The target is a DOMON-like domain-containing protein from Sphingomonadales.

Target sequence: MRFSWAIAEHWLTLRWRVSGEGDLAIPRLAGRGRADGLWQATCFEIFVRDGEGPAYAEFNLSPSEHWAAYDFSDYRAAMRERDLPCEPVCTWRAGSAFSLFDAAIPLSGLPDLPAALAASAVLEEVGGTKSYWALAHPADQPDFHHADGFVLALDPPRDP

Starting binder: KIVNIYEVDMLPRRFDPNGNPLDSPSKYKVPKPVPIVVHVFEVDVEKYKKGGPDEVAKLLIFAIWKDLDEDFDLDQ

The predicted pose of the binder on its target:
Amino acid sequence: MRFSWAIAEHWLTLRWRVSGEGDLAIPRLAGRGRADGLWQATCFEIFVRDGEGPAYAEFNLSPSEHWAAYDFSDYRAAMRERDLPCEPVCTWRAGSAFSLFDAAIPLSGLPDLPAALAASAVLEEVGGTKSYWALAHPADQPDFHHADGFVLALDPPRDP
Amino acid sequence: KIVNIYEVDMLPRRFDPNGNPLDSPSKYKVPKPVPIVVHVFEVDVEKYKKGGPDEVAKLLIFAIWKDLDEDFDLDQ
């Protein structure tokens, strides 16, 4: 799986390119809206940490077009809903060789830039195999909130 | 307009339906940064602003990834 991102016109655009897995169980379109527990099915996620932390935000994005955003004051601590100025856009496109999940999040909905970025995904396969994708797996169990996963730099655009 | 695109490979951990690991614990690995991919494109954002923020976001998704999508073929 490959993760890509770009900033343009006050949006963070995100892509997960999914290939080489068995048949995926993709959540059906449910219309845009906030929902909890999206990680229980195929789900795409980013984490954004302002400076050194410890506070960070989590964004969960679904092929169903459901989404969630949370604030944490520390590692898995004091979770609360994060308000966004507008809803994220999510699209899933199944391809013959690979599938694409594309999303856009308003920059004004993120913690202040520059920030650290982590990306993850949960893939559910038909038959119940699950895979957990991240930028680091420092523990025996998958842990997307682990600080070691915040290895990408999310910088403000240089030439607006 | 020039847009910087960044890419990384992701690391898997796989589990069977009963929660048993299907792969060995991987050593910690720092992802290598991928080269900055720069695309020059023209986007008429003004034409889409009246449709609201959703229309601008959809435009940017298509415009940013368009030249990278040449090998993409929809599942029948």
């Amino acid at each position: 799986m490959r993760f890509s991102w770009a900033i343009a016109e006050h949006w963070l655009t995100l892509r997960w390119r999914v290939s080489g897995e068995g048949d995926l169980a993709i959540p059906r379109l449910a219309g845009r809206g906030r929902a909890d527990g999206l990680w229980q099915a195929t789900c795409f996620e980013i984490f954004v940490r302002d400076g050194e932390g410890p506070a960070y935000a989590e964004f969960n994005l679904s092929p169903s077009e459901h989404w969630a955003a949370y604030d944490f004051s520390d590692y898995r601590a004091a979770m609360r809903e994060r308000d966004l100025p507008c809803e994220p856009v999510c699209t899933w496109r199944a391809g013959s060789a690979f599938s694409l999940f594309d999303a856009a999040i308003p920059l004004s909905g993120l913690p202040d830039l520059p920030a650290a970025l982590a990306a993850s995904a949960v893939l559910e396969e038909v038959g119940g195999t699950k895979s957990y994708w991240a930028l680091a797996h420092p523990a025996d169990q998958p842990d997307f909130h682990h600080a070691d996963g915040f290895v990408l730099a999310l910088d403000p655009p240089r030439d607006p | 307009k020039i847009v910087n695109i960044y890419e990384v490979d992701m690391l898997p951990r796989r589990f069977d339906p009963n929660g048993n690991p299907l792969d060995s614990p991987s050593k910690y690995k720092v992802p290598k940064p991928v080269p900055i991919v720069v695309h020059v494109f023209e986007v008429d954002v003004e034409k889409y602003k009246k449709g609201g923020p959703d229309e601008v976001a959809k435009l940017l998704i298509f415009a940013i990834w368009k030249d990278l999508d040449e090998d993409f073929d929809l599942d029948q």

Every structure here, and every verdict on whether binding rises, falls or holds, is computed rather than measured.

The first step swaps binder residues L11M, L60I and D75S. L11 hydrogen-bonds through its backbone to target A134 and H137, helical L60 touches target A8, E9 and W11, and D75 pairs with target A94. What the swaps do, basically, is leave predicted binding as it was, so the parent sequence, the best design so far, stays. The backbone bonds survive, which may explain the tolerance.

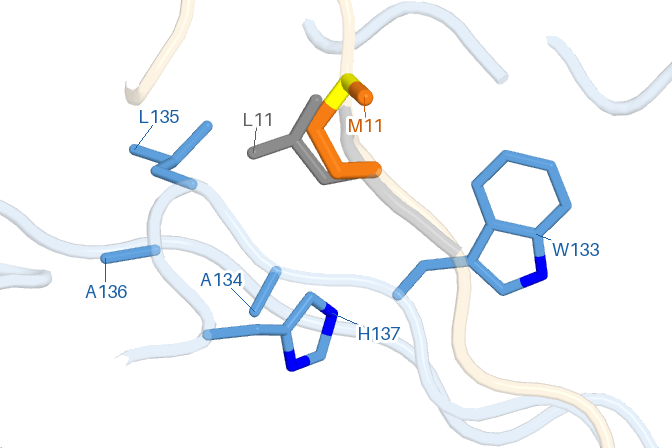
L11M near target A134 and H137, with the old side chain gray, the new one orange and target residues blue. Each close-up shows one of several predicted models, with close polar atoms joined by dashes; the discussion ignores those that don't recur across predictions.

Next come Y6I, E7K and Y28H. On the binder's first strand, Y6 pairs with target W5 and E7 forms a salt bridge with target R2; loop residue Y28 touches target A136. With these swaps, modelled binding comes out about equal, and the parent stays. I6 preserves the pairing, while K7 puts like charges together and H28 loses contact. Neither the bridge nor the loop contact looks essential.

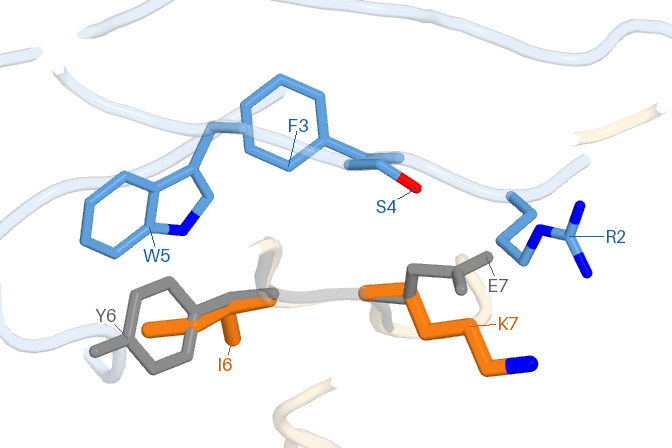
E7K and Y6I beside target R2, S4 and W5.

L11P, P12V and R13L alter the binder's second strand, where L11 bonds to target A134, P12 touches target W133, and R13 pairs with target Y132 and reaches H137 and D140. As a result, predicted affinity holds, and the parent is unchanged. Strand pairing persists, and L13's contacts with target Q141 and P142 may offset its lost bond to D140.

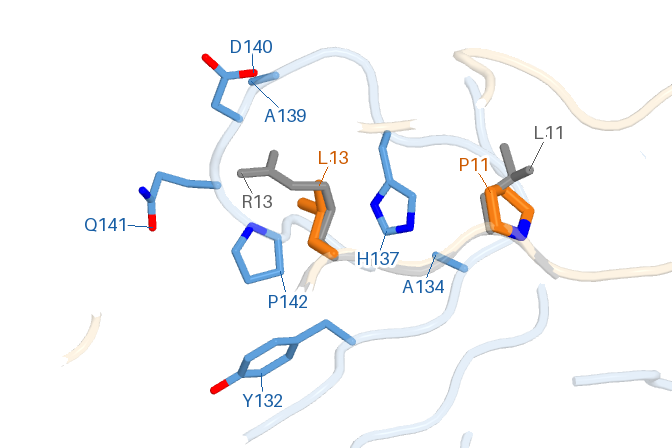
R13L and L11P near target Y132, A134, H137 and P142.

A57V comes with D73G. Helical A57 faces target W11 and V89, and loop residue D73 hydrogen-bonds to target S96. Relative to the parent, the pair seems to disfavor complex formation in the model and is dropped. V57 keeps both neighbors but G73 lets go of S96, suggesting that flexible glycine loosens an anchor.

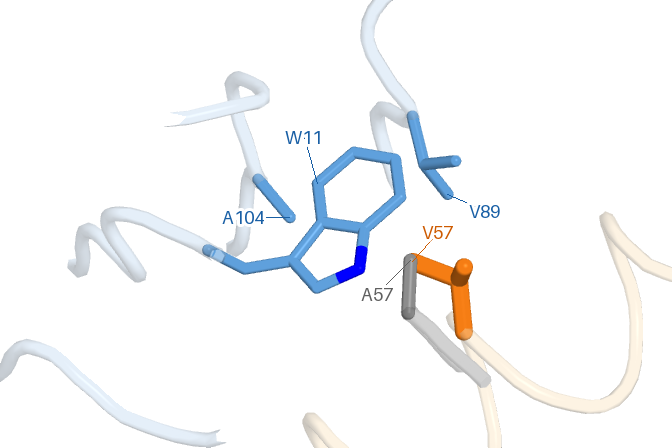
A57V beside target W11 and V89.

L11Y and R13I revisit the binder residues paired with target A134 and Y132. What they do, basically, is leave expected binding unchanged, so the parent stays. Both pairings remain and I13 touches target H137 and P142, so the backbone apparently matters more here than arginine's charge.

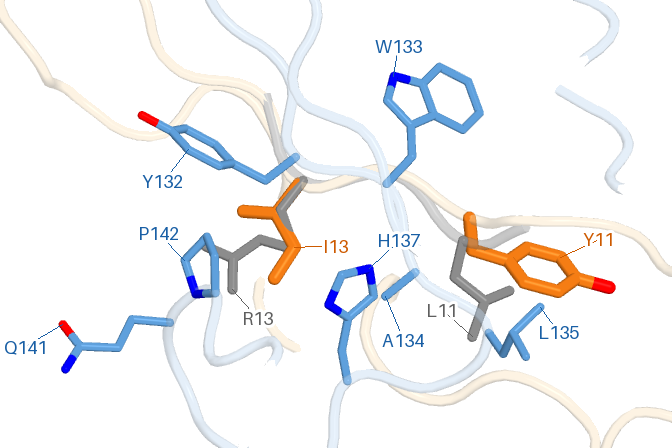
R13I and L11Y near target Y132, A134 and P142.

The next swaps are D9Q and R14T. Binder D9 only grazes the target, while R14 bridges to target E125 and touches S131. With them, predicted binding comes out level with the parent, which is retained. Q9 meets target R2 and T14 keeps only S131, so the bridge seems dispensable.

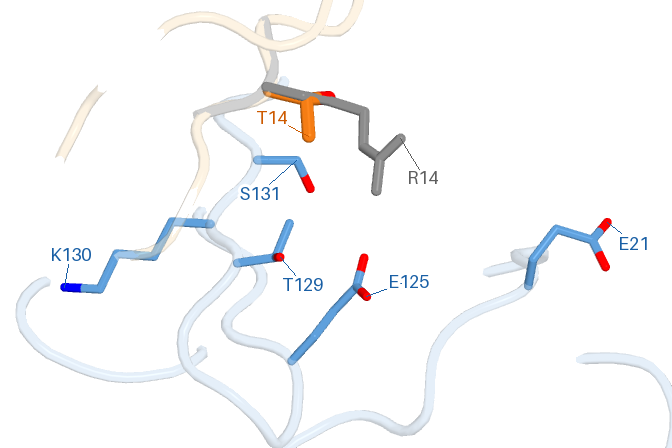
R14T near target E125 and S131.

V8A, P12H and R13Y follow. Binder V8 nestles against target F3, W5 and L152, P12 against W133, and R13 against H137. As a result of the swaps, computed affinity holds, and the parent stays. A8 retains only its backbone pairing and H12 still touches target W133. Y13 spreads across target D140 to P142, possibly compensating for the lost valine.

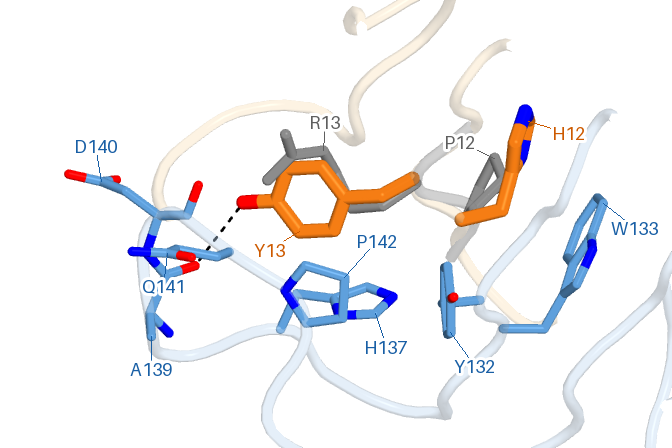
R13Y and P12H near target W133, H137 and D140 to P142.

A57V returns with I61L, both in the binder's helix. A57 faces target W11 and V89, and I61 lies against target D102 to A104. Relative to the parent, the pair seems to favor complex formation in the model and becomes the new parent sequence. V57 keeps its neighbors, while L61 touches target T13, V89 and A104. The pair may fit this largely nonpolar surface better, though neither swap is tested alone.

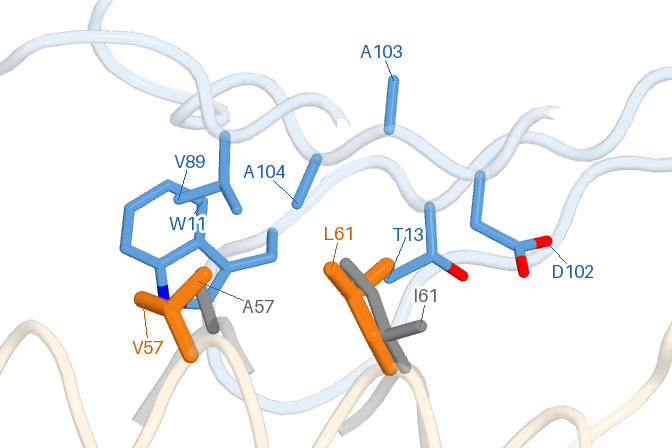
I61L and A57V against target W11, T13, V89 and A104.

The next step makes K1R, N4L and I36W. Binder K1 bridges to target E9, N4 makes little contact, and loop residue I36 now rests against target W5 and L152. What the swaps do, basically, is reduce predicted binding, and they are discarded. R1 keeps the bridge and L4 stays peripheral, but W36 loses contact, perhaps because tryptophan is too bulky there.

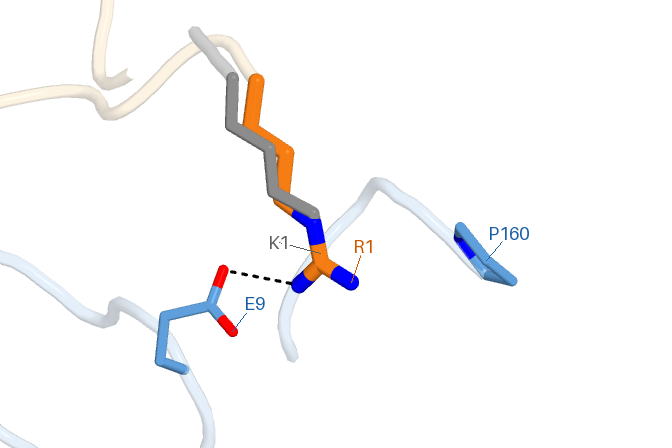
K1R beside target E9.

V57Q, L60F and F62W all change the helix. V57 touches target W11 and V89, L60 touches target E9, and F62 has no lasting partner. With these swaps, modelled binding comes out weaker, so the parent stays. Q57 loses V89, F60 adds target A8, and W62 only brushes the target. Polar glutamine may suit this patch poorly, or the larger rings may unsettle the helix.

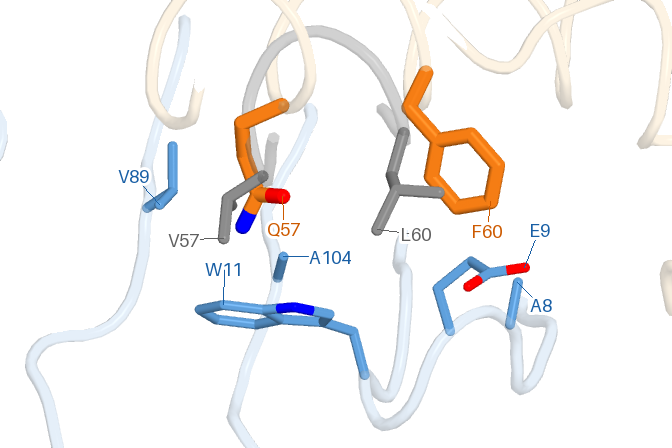
L60F and V57Q near target A8, E9, W11 and V89.

M10L comes with R13K. Binder M10 sits among target M1, F3, A119, S120, W133 and A134, and R13 reaches target H137 and D140. As a result of the pair, expected affinity holds, and the parent is kept. L10 retains these neighbors and adds target L135, while K13 stays beside H137 and D140. Similar chemistry probably does the same job.

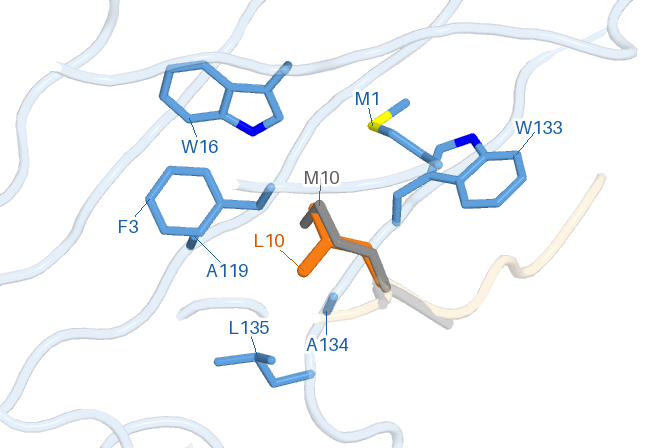
M10L among target M1, F3, A119, W133 and L135.

Next are E7D, V8I and D71I. Binder E7 bridges to target R2, V8 touches target F3, W5 and L152, and loop residue D71 now bridges to target R17. Relative to the parent, the set seems to strongly disfavor complex formation in the model and is rejected. D7 keeps its bridge, I8 trades W5 and L152 for L135, and I71 disengages. Since position 8 tolerated alanine, the lost acid is a likely cause, though crowding by isoleucine remains possible.

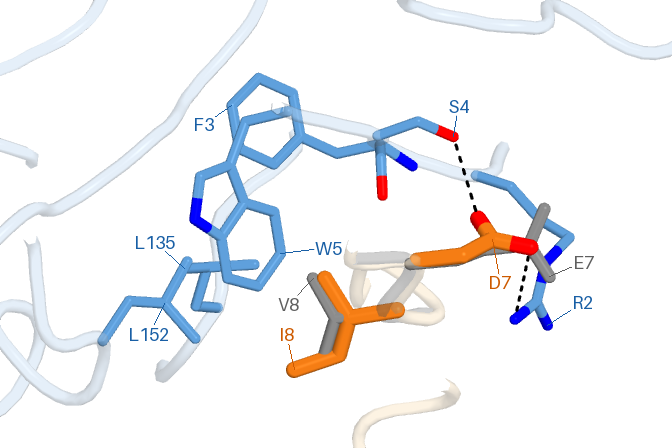
V8I and E7D near target R2, F3, W5 and L135.

Y6F, K47A and W65F follow. Binder Y6 pairs with target W5, K47 has no regular partner, and helical W65 spans target S4, W5 and T13 to R15. What the swaps do, basically, is boost predicted binding, and all pass into the parent sequence. F6 keeps its contacts, A47 stays clear, and F65 covers only target T13 to R15. Binder K58 gains a bridge to target E65. A smaller ring may let the helix settle better, but the credit cannot be divided.

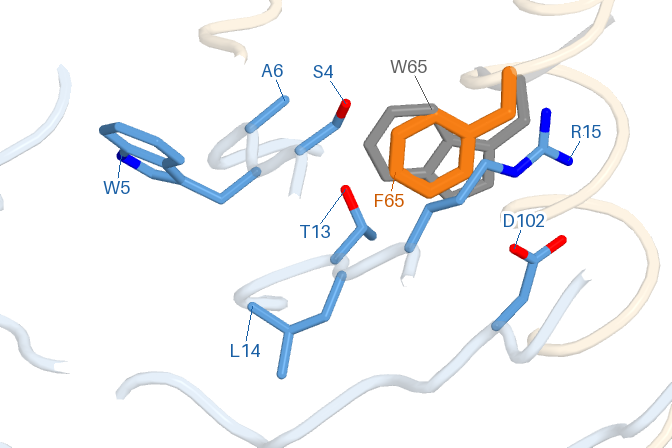
W65F near target S4, W5 and T13 to R15.

L11S and F15Y change the second strand, where L11 bonds to target A134 and H137, and F15 pairs with target K130 and touches Y132 and P142. With them, computed binding comes out weaker, and the parent stands. Both keep their contacts, and Y15 even adds a bond to target D140. These contacts do not explain the decline, although binder R14 and I36 lose some of theirs.

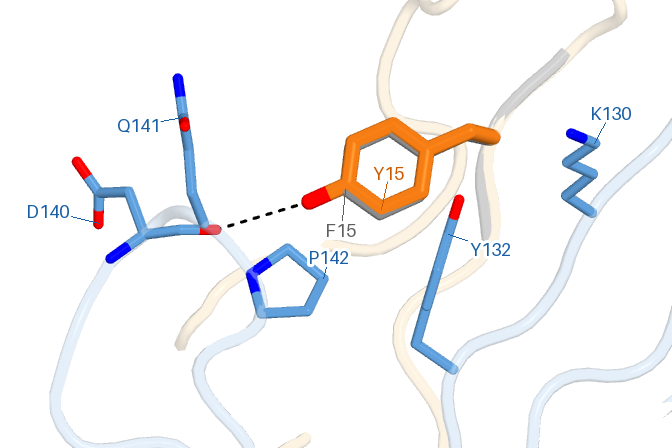
F15Y near target K130, Y132, D140 and P142.

R13Y is now paired with D71G. Binder R13 bonds to the backbone of target A139 and D140, while D71 bridges to target R17 and touches F98. As a result of the swaps, predicted affinity decreases, and neither is kept. Y13 extends to target Q141 and P142, but G71 loses the bridge. Both replacements of D71 accompany losses, suggesting that its charge matters.

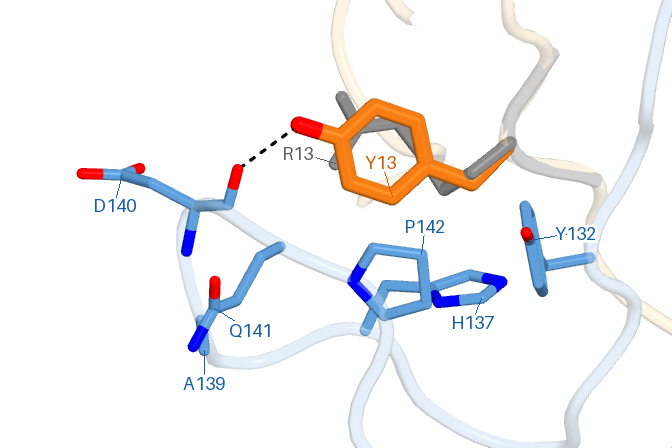
R13Y near target H137 and D140 to P142.

L11S, P12L and R13Y replace binder residues lying along target Y132 to A134 and H137. Relative to the parent, they seem to sharply disfavor complex formation in the model and are dropped. Strand pairing survives and L12 and Y13 add contacts, yet binder V30, V34 and I36 lose some. Serine at 11 features in both this decline and an earlier one, so a larger or less polar residue may help support the binder's fold.

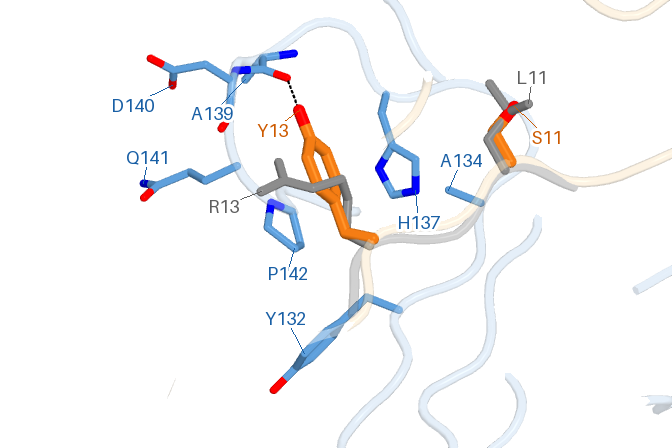
R13Y and L11S near target Y132, A134, H137 and D140.

R13M comes with D69I. Binder R13 bonds to target A139 and D140, and loop residue D69 bridges to target R15 and R17. With these swaps, predicted binding comes out far weaker, so the parent stays. M13 exchanges its side-chain bonds for packing, and I69 touches only target L100; binder D71 also loses its bridge. Because nonpolar residues were tolerated at 13, removing an acid beside the target's arginines is the likelier cause.

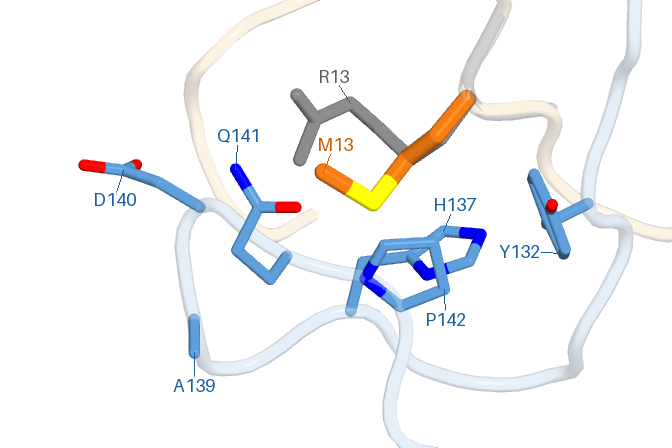
R13M near target H137 and D140 to P142.

The best design carries Y6F, K47A, A57V, I61L and W65F, and is predicted to bind far better than the start, with a confidently modelled interface.

Final binder: KIVNIFEVDMLPRRFDPNGNPLDSPSKYKVPKPVPIVVHVFEVDVEAYKKGGPDEVVKLLLFAIFKDLDEDFDLDQ

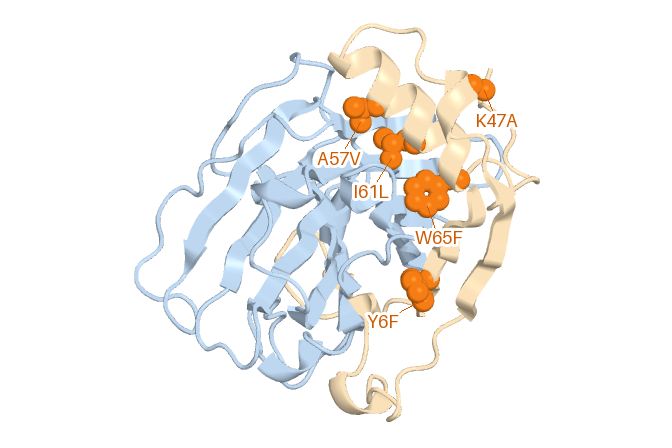
The final complex, with the target pale blue, the binder pale orange and the changed side chains as orange spheres.

The predictions favor a binder whose strands pair with target M1 to W5 and K130 to A134, with methionine or leucine at binder position 10 lodged between them. Binder positions 7 and 11 to 14 accept varied side chains, though serine at 11 is suspect and extra contacts do not guarantee a gain.

On the helix, they favor moderately sized hydrophobic residues: V57 against target W11 and V89, L61 near target T13 and A104, and F65 over target T13 to R15. In the binder's tail, they favor acidic D69 and D71 facing the target's arginines R15 and R17, and D73 holding target S96. Because these swaps were tested in groups, the cautions are inferences: avoid removing those acids, putting glutamine at 57, or adding large rings at 36, 60 and 62.